Designing a minibinder against a DUF4268 domain-containing protein

The target is a DUF4268 domain-containing protein from a Clostridiaceae bacterium, and the sequence used may be one domain of it. The binder is a minibinder of 79 residues, built mostly from helices joined by short loops. Nothing here was measured at the bench: the structures and the effects on binding are all computer predictions.

Target sequence: MAQARDIENYEKAYLDRKKDFALMRKNRRKVMSMYLGGILIECLLKTIIIKKNKIQKTVTVFEKSRRVAYWYNDENYKKLQSVKKPKKSDYKRLNNGFNPEHNLILALKQINEFYENITEEGIKRLEMLNRPINNQSFTSLRYTYDDEIPDEVYRQWEENFTYFINFFHKMRKNLIF

Starting design: MSKKEKAEVLDDVARLIFLYEFKNKDADDEILMEMLKSYGKDEALDKLGVDFEKITKEVIKALNEFDFKKLAKIADKLK

This is the structural model for those sequences.
């Protein structure tokens, strides 16, 4: 990335990945369906987190006199390292980056309207989308194979995905920006 | 008929579009409206005095733009 402060466009990525996801689902490509399904949920949640917290796409080093919400921990940490005589309090602020990376549970917890209304069952279903195979991130699906995913596991994933999308749709009308 | 009933039908329309788009690449407005008709949503909105095609296109646009304020305004317009 030529400019380390740029935030990915999760809204546009979501729209593009919906097309890929639909194709994989139609053809029962289990691995890519589960992986892209996780990516879609990630994009939806990240878009909301960025909007709710008014996270700026770019933060210059000259804005140290102004408090801003940061997306990337690593990028903000690198910016602080270029500042003359940084203080411990500056490091504490940078440790609170909002980017949940690929953790869908962490992403949900950052959205009060969702976290306050999701049931214990809902959390379990999201965790099965978050870590669908061997308690590993859904991103690890990139290294797995369709014939190693039992049809029952895929069907359970489909049910959990549908449940969460229904929850997301029901709760998003409550969002306030 | 009440504001509550109109809001419930609109929520169903938005939910059904959302679910359908996860299974179907490049569903255009006409495909989405045919799907909604198969669930009786055109008749449900007609009974409520709501233009099915117009409101469905507004909902589709709001969903694709992540415009949650517009979704709320659509519900308020229908009272």
């Amino acid at each position: 990335m030529a400019q380390a402060r740029d935030i990915e466009n999760y809204e546009k990525a979501y729209l593009d990945r919906k097309k890929d996801f639909a194709l994989m689902r139609k053809n029962r490509r289990k691995v890519m369906s589960m992986y892209l399904g996780g990516i879609l949920i990630e994009c939806l949640l990240k878009t909301i987190i960025i909007k709710k917290n008014k996270i700026q796409k770019t933060v210059t080093v000259f804005e140290k006199s102004r408090r801003v919400a940061y997306w990337y921990n690593d990028e903000n940490y690198k910016k602080l390292q270029s500042v003359k005589k940084p203080k411990k309090s500056d490091y504490k602020r940078l440790n609170n980056g909002f980017n949940p990376e690929h953790n869908l549970i962490l992403a949900l917890k950052q959205i009060n309207e969702f976290y306050e209304n999701i049931t214990e069952e809902g959390i379990k279903r999201l965790e099965m989308l978050n870590r669908p195979i061997n308690n590993q991130s859904f991103t690890s699906l990139r290294y797995t194979y369709d014939d190693e995913i039992p049809d029952e596991v895929y069907r359970q994933w489909e049910e959990n995905f549908t449940y969460f999308i229904n929850f997301f749709h029901k709760m998003r009308k409550n969002l306030i920006f | 008929m009440s504001k509550k009933e109109k809001a419930e039908v609109l929520d169903d329309v938005a939910r059904l579009i959302f679910l359908y788009e996860f299974k179907n690449k490049d569903a255009d407005d006409e495909i989405l409206m045919e799907m909604l008709k198969s669930y009786g949503k055109d008749e449900a909105l007609d009974k409520l005095g709501v233009d099915f095609e117009k409101i469905t296109k507004e909902v589709i646009k709001a969903l694709n733009e992540f415009d949650f304020k517009k979704l709320a305004k659509i519900a308020d317009k229908l009272k």

How does the starting design sit on the target? The modelling gives no placement that can be trusted, so it is not possible to say which of its residues touch the target. Each trial below changes the best design so far and asks whether the predicted binding improves.

1. Problem: R15 lies in helix 1 of the binder, and its partners on the target are unknown because the starting pose is unreliable. The substitution R15Q replaces a long, positively charged side chain with a shorter, neutral, polar one. How would you describe its impact on binding? Solution: Negative, most likely; the prediction ranks it worse, and the starting design stays the best so far. Q15 has no reliable placement either, so the contacts offer no explanation. The lost positive charge is one possible cause.

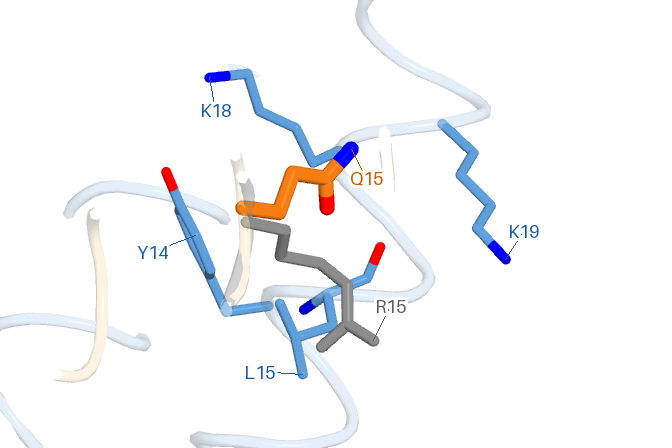
Close-up of R15Q, with the old binder laid onto the new pose, the old side chain in gray, the new one in orange and the target's Y14, L15, K18 and K19 in blue. Dashes in these pictures mark polar contacts in a single prediction; the text follows the consensus of the predictions, so the two can differ.

2. Problem: F68 sits in helix 5 of the binder, again with no contacts that can be read. The substitution F68R swaps an aromatic, greasy ring for a positively charged chain. Gain, loss or no change? Solution: Loss, according to the prediction, and the starting design is kept. R68 gains no trustworthy position. The target is rich in lysine and arginine, so an added positive charge may simply be unwelcome, though no contact confirms this.

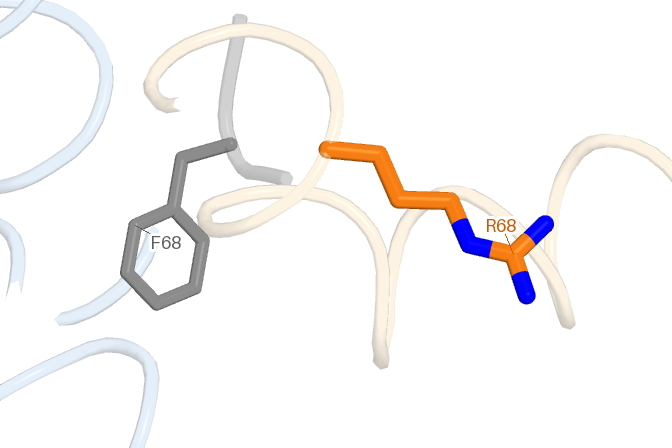
Close-up of F68R, with the old binder laid onto the new pose and no target residue close enough to be drawn.

3. Problem: F66 is in the loop just before helix 5 of the binder, and its surroundings are still unknown. The substitution F66E puts a negatively charged side chain where an aromatic one was. What consequence does it have for the binding of the binder to the target? Solution: Binding becomes weaker, by prediction, and the starting design remains the best so far. E66 cannot be placed with confidence. A plausible reading is that this position needs a greasy side chain, which glutamate is not.

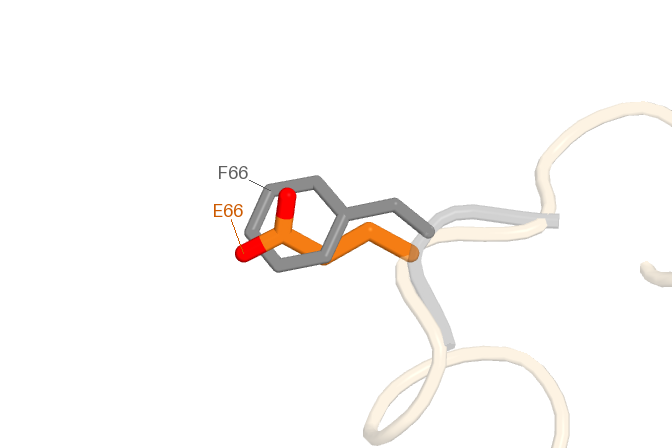
Close-up of F66E, with the old binder laid onto the new pose and no target residue close enough to be drawn.

4. Problem: D26 belongs to the loop after helix 1 of the binder, and no contact can be assigned to it. The substitution D26G removes the whole side chain along with its negative charge. What happens to binding of the target when the binder carries it? Solution: Binding probably deteriorates, so D26 stays. G26 has no dependable placement, and the contacts do not explain the result. Glycine is both uncharged and more flexible, and this trial cannot tell which matters.

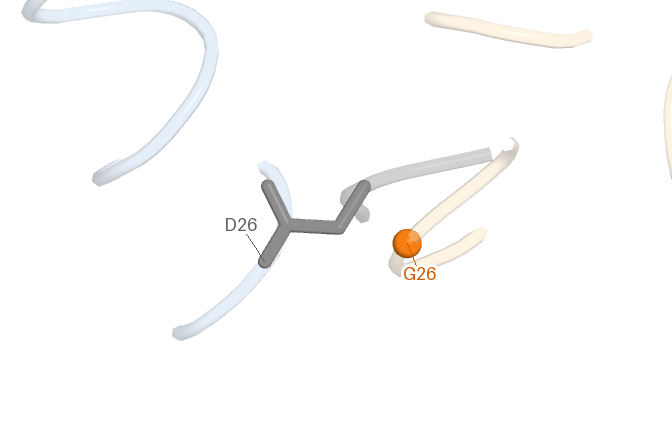
Close-up of D26G, with the old binder laid onto the new pose and no target residue close enough to be drawn.

5. Problem: F22 is near the end of helix 1 of the binder, its partners also unresolved. The substitution F22W exchanges one aromatic side chain for a larger one. Is the variant worth pursuing for binding? Solution: No, it is predicted to bind worse, and the starting design is retained. W22 lacks a reliable pose, so there are no contacts to compare. Since the chemistry stays aromatic and the size grows, a shortage of room is a reasonable guess.

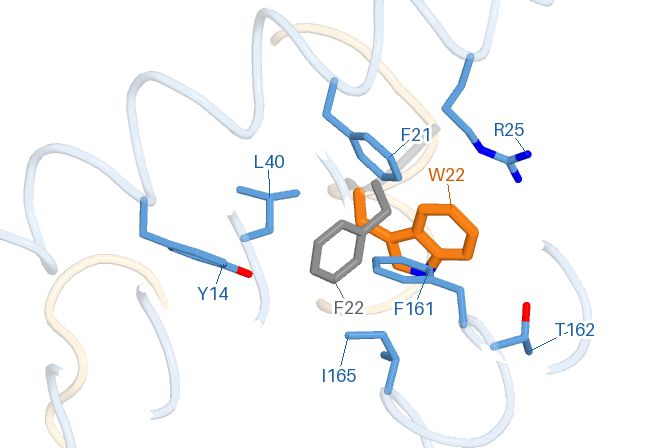
Close-up of F22W with the target's Y14, F21, R25, L40, F161, T162 and I165.

6. Problem: K25 is in the loop after helix 1 of the binder, next to D26, and what it touches is unknown. The substitution K25A trims a long, positively charged side chain to a single methyl group. Tag the variant with one of: better, worse, tie. Solution: Better, by prediction, and K25A is carried forward as the best design so far. A25 now rests against the target's K19, A22 and L23. Removing a positive charge from beside K19 probably eases repulsion, and the small side chain suits a close contact.

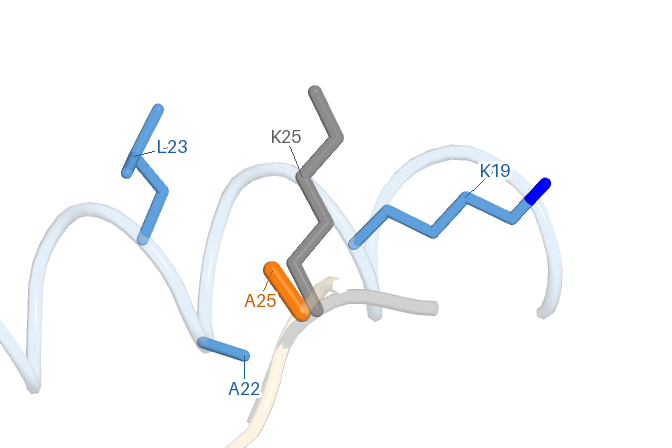
Close-up of K25A with the target's K19, A22 and L23.

7. Problem: With K25A in place, F66 can be located: its ring lies against the target's E11, Y14, L44 and T47. The substitution F66S leaves a small, polar side chain in the binder's loop. How would you describe its impact on binding? Solution: Negative, most likely, and the K25A design stays the best so far. S66 loses any reliable placement. Serine is too small and too polar to replace the greasy surface of the ring, which probably accounts for the drop.

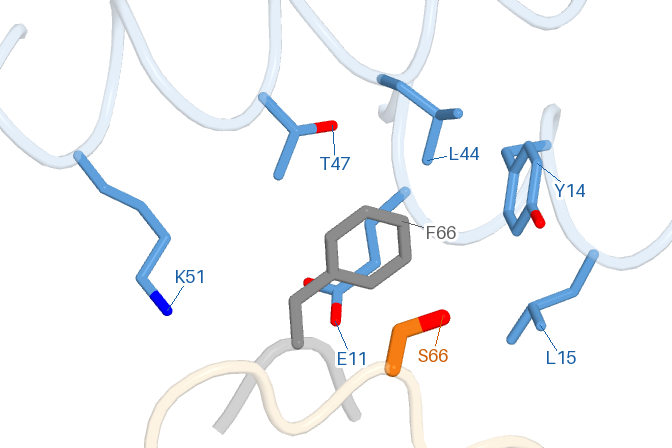
Close-up of F66S with the target's E11, Y14, L15, L44, T47 and K51.

8. Problem: L63 is in helix 4 of the binder and makes only a slight contact with the target's R172. The substitution L63F offers a larger, aromatic side chain at the same place. Gain, loss or no change? Solution: Loss, as predicted, and L63 is kept. F63 in fact makes fuller contact with R172, and the binder's K69 newly reaches the target's F177. These added contacts do not explain why the variant ranks worse, so the cause remains open.

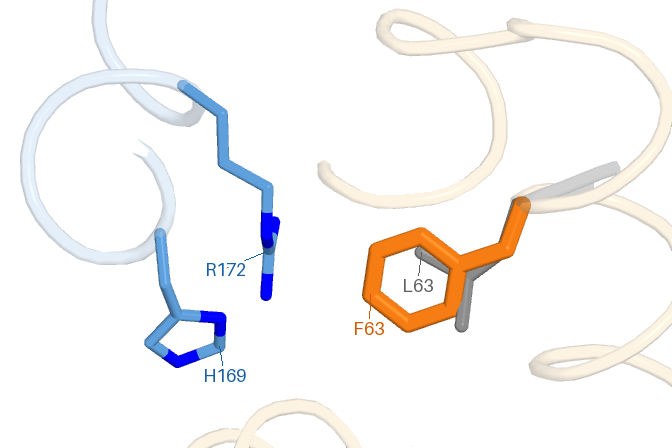
Close-up of L63F with the target's H169 and R172.

9. Problem: F22, in helix 1 of the binder, is now seen among the target's Y14, K18, F21, L40, F161 and I165. The substitution F22M keeps a greasy side chain but gives up the ring. What consequence does it have for the binding of the binder to the target? Solution: Binding becomes weaker, by prediction, so F22 stays. M22 still touches Y14, K18, F21 and L40 but lets go of F161 and I165. Elsewhere, the binder's F18 gains Y14 and its F68 gains F168. The two lost greasy partners probably matter more than these gains.

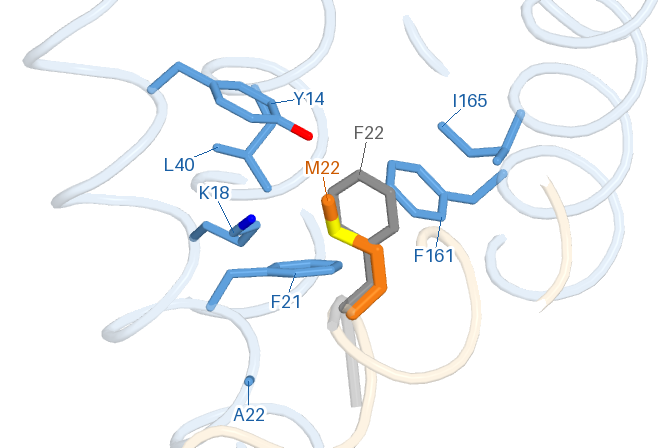
Close-up of F22M with the target's Y14, K18, F21, A22, L40, F161 and I165.

10. Problem: D11, in helix 1 of the binder, lies against the target's H169 and hydrogen-bonds to it through both its backbone and its side chain. The substitution D11N keeps nearly the same size but removes the negative charge. What happens to binding of the target when the binder carries it? Solution: Binding probably deteriorates, and the K25A design is kept. N11 has no dependable contacts. With size almost unchanged, the missing charge is the likelier cause, since this part of the target also carries the positive R172 and K173.

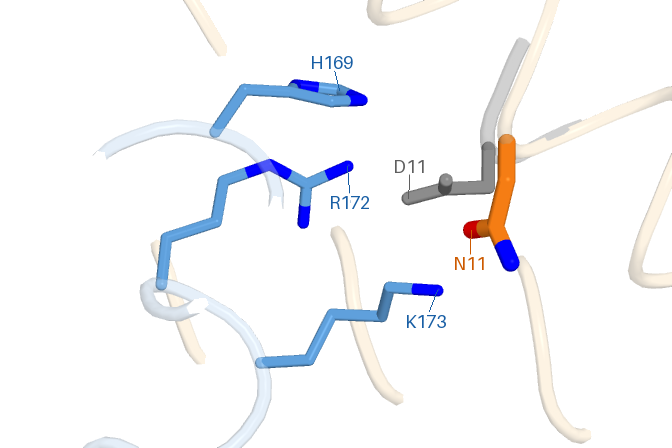
Close-up of D11N with the target's H169, R172 and K173.

11. Problem: F66 of the binder still covers the target's E11, Y14, L44 and T47. The substitution F66L keeps the greasy character but drops the ring. Is the variant worth pursuing for binding? Solution: Not for binding; it is predicted to be about unchanged, and the best design so far keeps F66. L66 holds on to E11, Y14 and L44, loses T47, and its backbone hydrogen-bonds to K51. The binder's F68 gains F168, while its N64 loses L15. A greasy side chain of fair size seems to be enough here, ring or not.

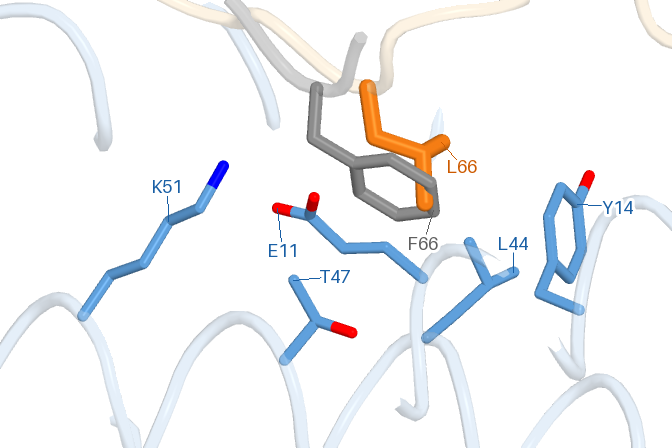
Close-up of F66L with the target's E11, Y14, L44, T47 and K51.

12. Problem: F22 of the binder is still surrounded by the target's Y14, K18, F21, L40, F161 and I165. The substitution F22N places a smaller, polar side chain there. Tag the variant with one of: better, worse, tie. Solution: Worse, and by a large margin in the prediction; F22 remains. N22 keeps no reliable contact. Most of the surrounding target residues are greasy, and a polar side chain among them probably gives up much of the attraction.

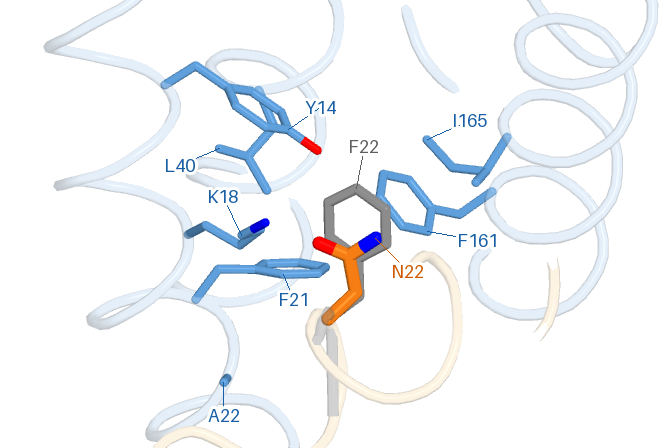
Close-up of F22N with the target's Y14, K18, F21, A22, L40, F161 and I165.

13. Problem: The same F22, with the same six target neighbours, is changed once more. The substitution F22L brings in a side chain that is greasy but smaller than the ring. How would you describe its impact on binding? Solution: Positive, most likely, and F22L joins K25A in the best design so far. L22 touches K18, F21, F161 and I165, giving up Y14 and L40. The binder's F66 trades L44 for L15, F68 gains K51, and N64 loses L15. Leucine probably fits because it is compact and greasy and, unlike methionine, keeps F161 and I165.

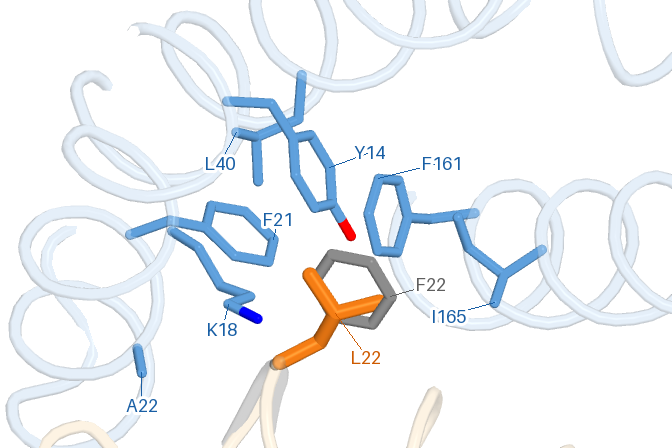
Close-up of F22L with the target's Y14, K18, F21, A22, L40, F161 and I165.

14. Problem: R15 of the binder can now be seen resting against the target's H169. The substitution R15Q, tried earlier on the starting design, is repeated on this improved one. Gain, loss or no change? Solution: Loss, according to the prediction, and R15 is kept. Q15 hydrogen-bonds to the target's N166 instead. The binder's D11 forms a salt bridge with R172 but leaves H169; F18 swaps R172 for L44; N64 gains L15; and L22 loses K18. The new bonds apparently do not repay the loss of arginine's longer side chain against H169.

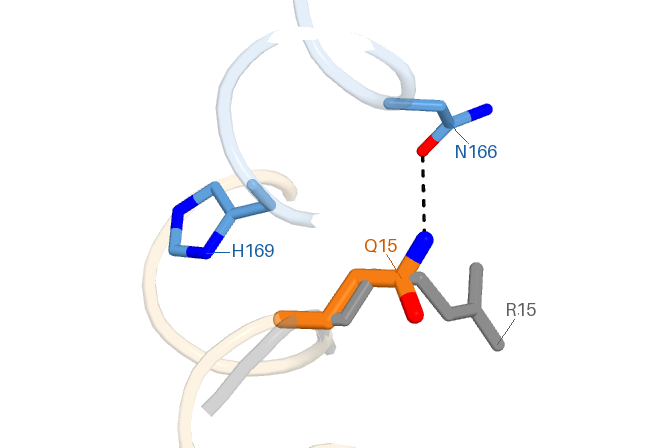
Close-up of R15Q on the improved design, with the target's N166 and H169.

15. Problem: F66 of the binder now lies against the target's E11, Y14, L15 and T47. The substitution F66N replaces the ring with a short, polar side chain. What consequence does it have for the binding of the binder to the target? Solution: Binding becomes much weaker, by prediction, so F66 stays. N66 keeps only Y14. The binder's E21 loses K18, A25 exchanges K19 for A22, and F68 exchanges K51 for F168. As with serine and glutamate, the likely fault is the lack of greasy surface.

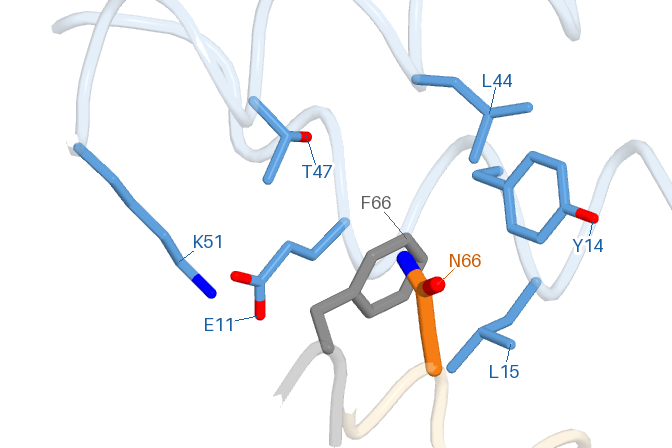
Close-up of F66N with the target's E11, Y14, L15, L44, T47 and K51.

16. Problem: F18, in helix 1 of the binder, touches the target's I165, F168, H169 and R172. The substitution F18Y keeps the ring and adds a hydroxyl group. What happens to binding of the target when the binder carries it? Solution: Binding probably deteriorates, and severely, so F18 is retained. Y18 keeps only F168. The binder's D11 no longer rests on H169 and F68 loses K51, while F66 gains L44. The extra polar group is probably hard to accommodate in this close contact.

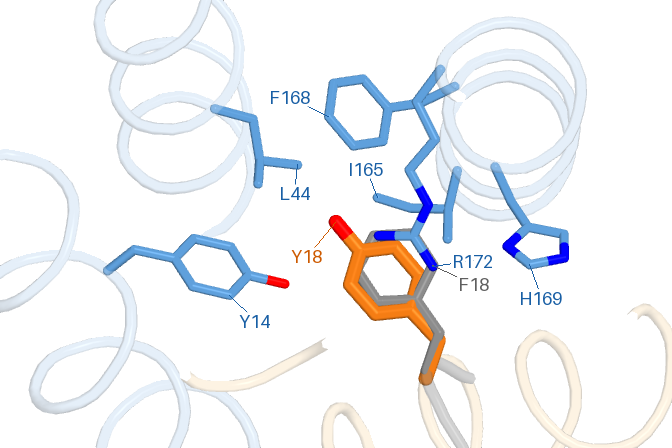
Close-up of F18Y with the target's Y14, L44, I165, F168, H169 and R172.

17. Problem: R15 of the binder still rests against the target's H169. The substitution R15V installs a short, greasy, uncharged side chain. Is the variant worth pursuing for binding? Solution: No, it is predicted to bind far worse, and R15 stays in the best design so far. V15 has no reliable contact. Valine has neither the length nor the charge of arginine, and the loss of one or both is the probable reason.

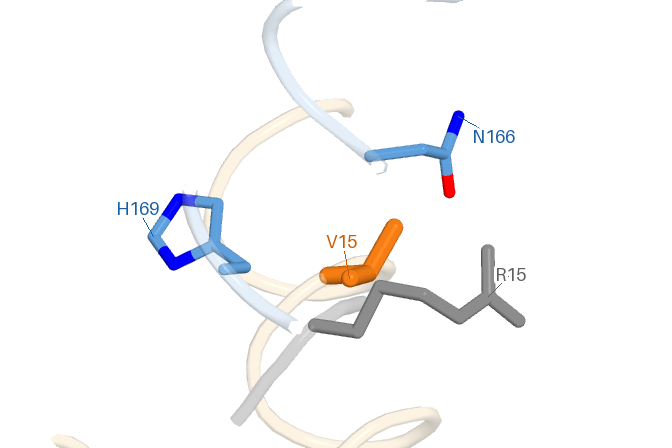
Close-up of R15V with the target's N166 and H169.

18. Problem: L19, in helix 1 of the binder, lies against the target's I165. The substitution L19N exchanges this greasy side chain for a polar one of similar size. Tag the variant with one of: better, worse, tie. Solution: Better, by a large margin in the prediction, and L19N is carried forward. N19 hydrogen-bonds to H169, which leucine's side chain cannot do. The binder's D11 leaves H169 and turns to R172, with a backbone hydrogen bond and a salt bridge, and F18 gains Y14. The new polar contacts probably outweigh the lost one with I165, but their separate shares cannot be told apart.

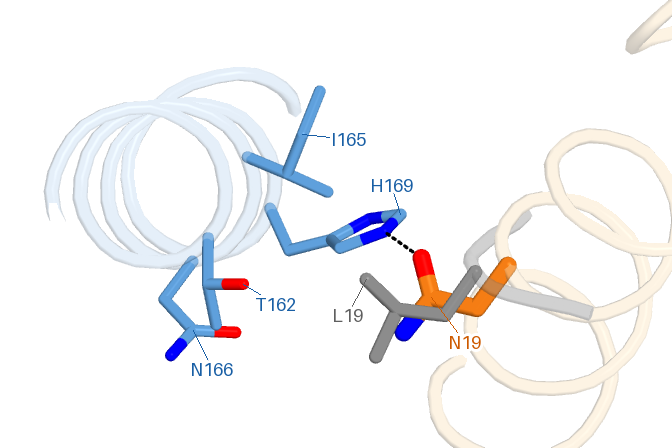
Close-up of L19N with the target's T162, I165, N166 and H169.

The overall best is the design carrying L19N/F22L/K25A. It is predicted to bind far better than the starting design, and its pose is now modelled with confidence.

Final design: MSKKEKAEVLDDVARLIFNYELKNADADDEILMEMLKSYGKDEALDKLGVDFEKITKEVIKALNEFDFKKLAKIADKLK

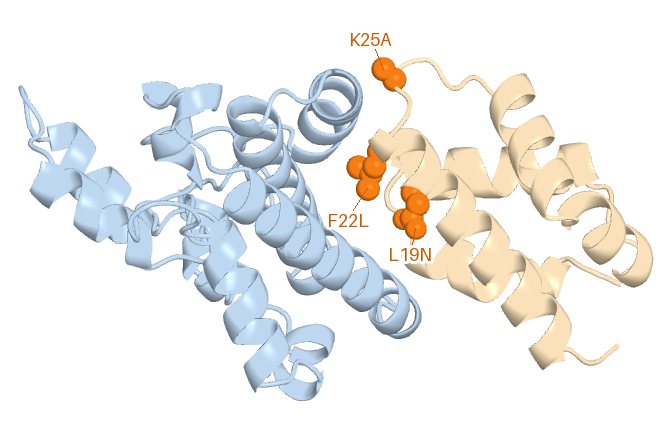
The whole final complex, with the target in pale blue, the binder in pale orange and the side chains that differ from the start as orange spheres.

What does this target want from a binder? The predictions favor a greasy core with charged and polar contacts around it. At position 66 of the binder, a large greasy side chain meets the target's E11, Y14, L15, L44 and T47; phenylalanine and leucine come out about level, while glutamate, serine and asparagine all lose. At position 22, beside K18, F21 and I165, compact leucine is favored over phenylalanine, and tryptophan, methionine and asparagine each fall below phenylalanine. Being greasy is therefore not enough there; shape counts too. At position 18, phenylalanine is preferred, and even one added hydroxyl is predicted to be costly.

Around that core, the target's positive residues and H169 reward matched chemistry. D11 should keep its negative charge, facing R172 and K173 in the final model. R15 should stay arginine against H169, since glutamine loses on two backgrounds and valine also loses. Asparagine at position 19 is favored for its hydrogen bond to H169. At position 25, near K19, a small neutral side chain is favored over lysine.

Some advice is less certain. F68 meets I48, F168, R172 and L175 in the final model, but its replacement by arginine was tried only on the starting design, where no pose could be trusted. The losses from D26G and L63F have no clear explanation in the contacts, so leaving both positions alone is the cautious choice. Above all, the predictions advise against polar side chains at positions 22 and 66, and against extra positive charge beside the target's lysines.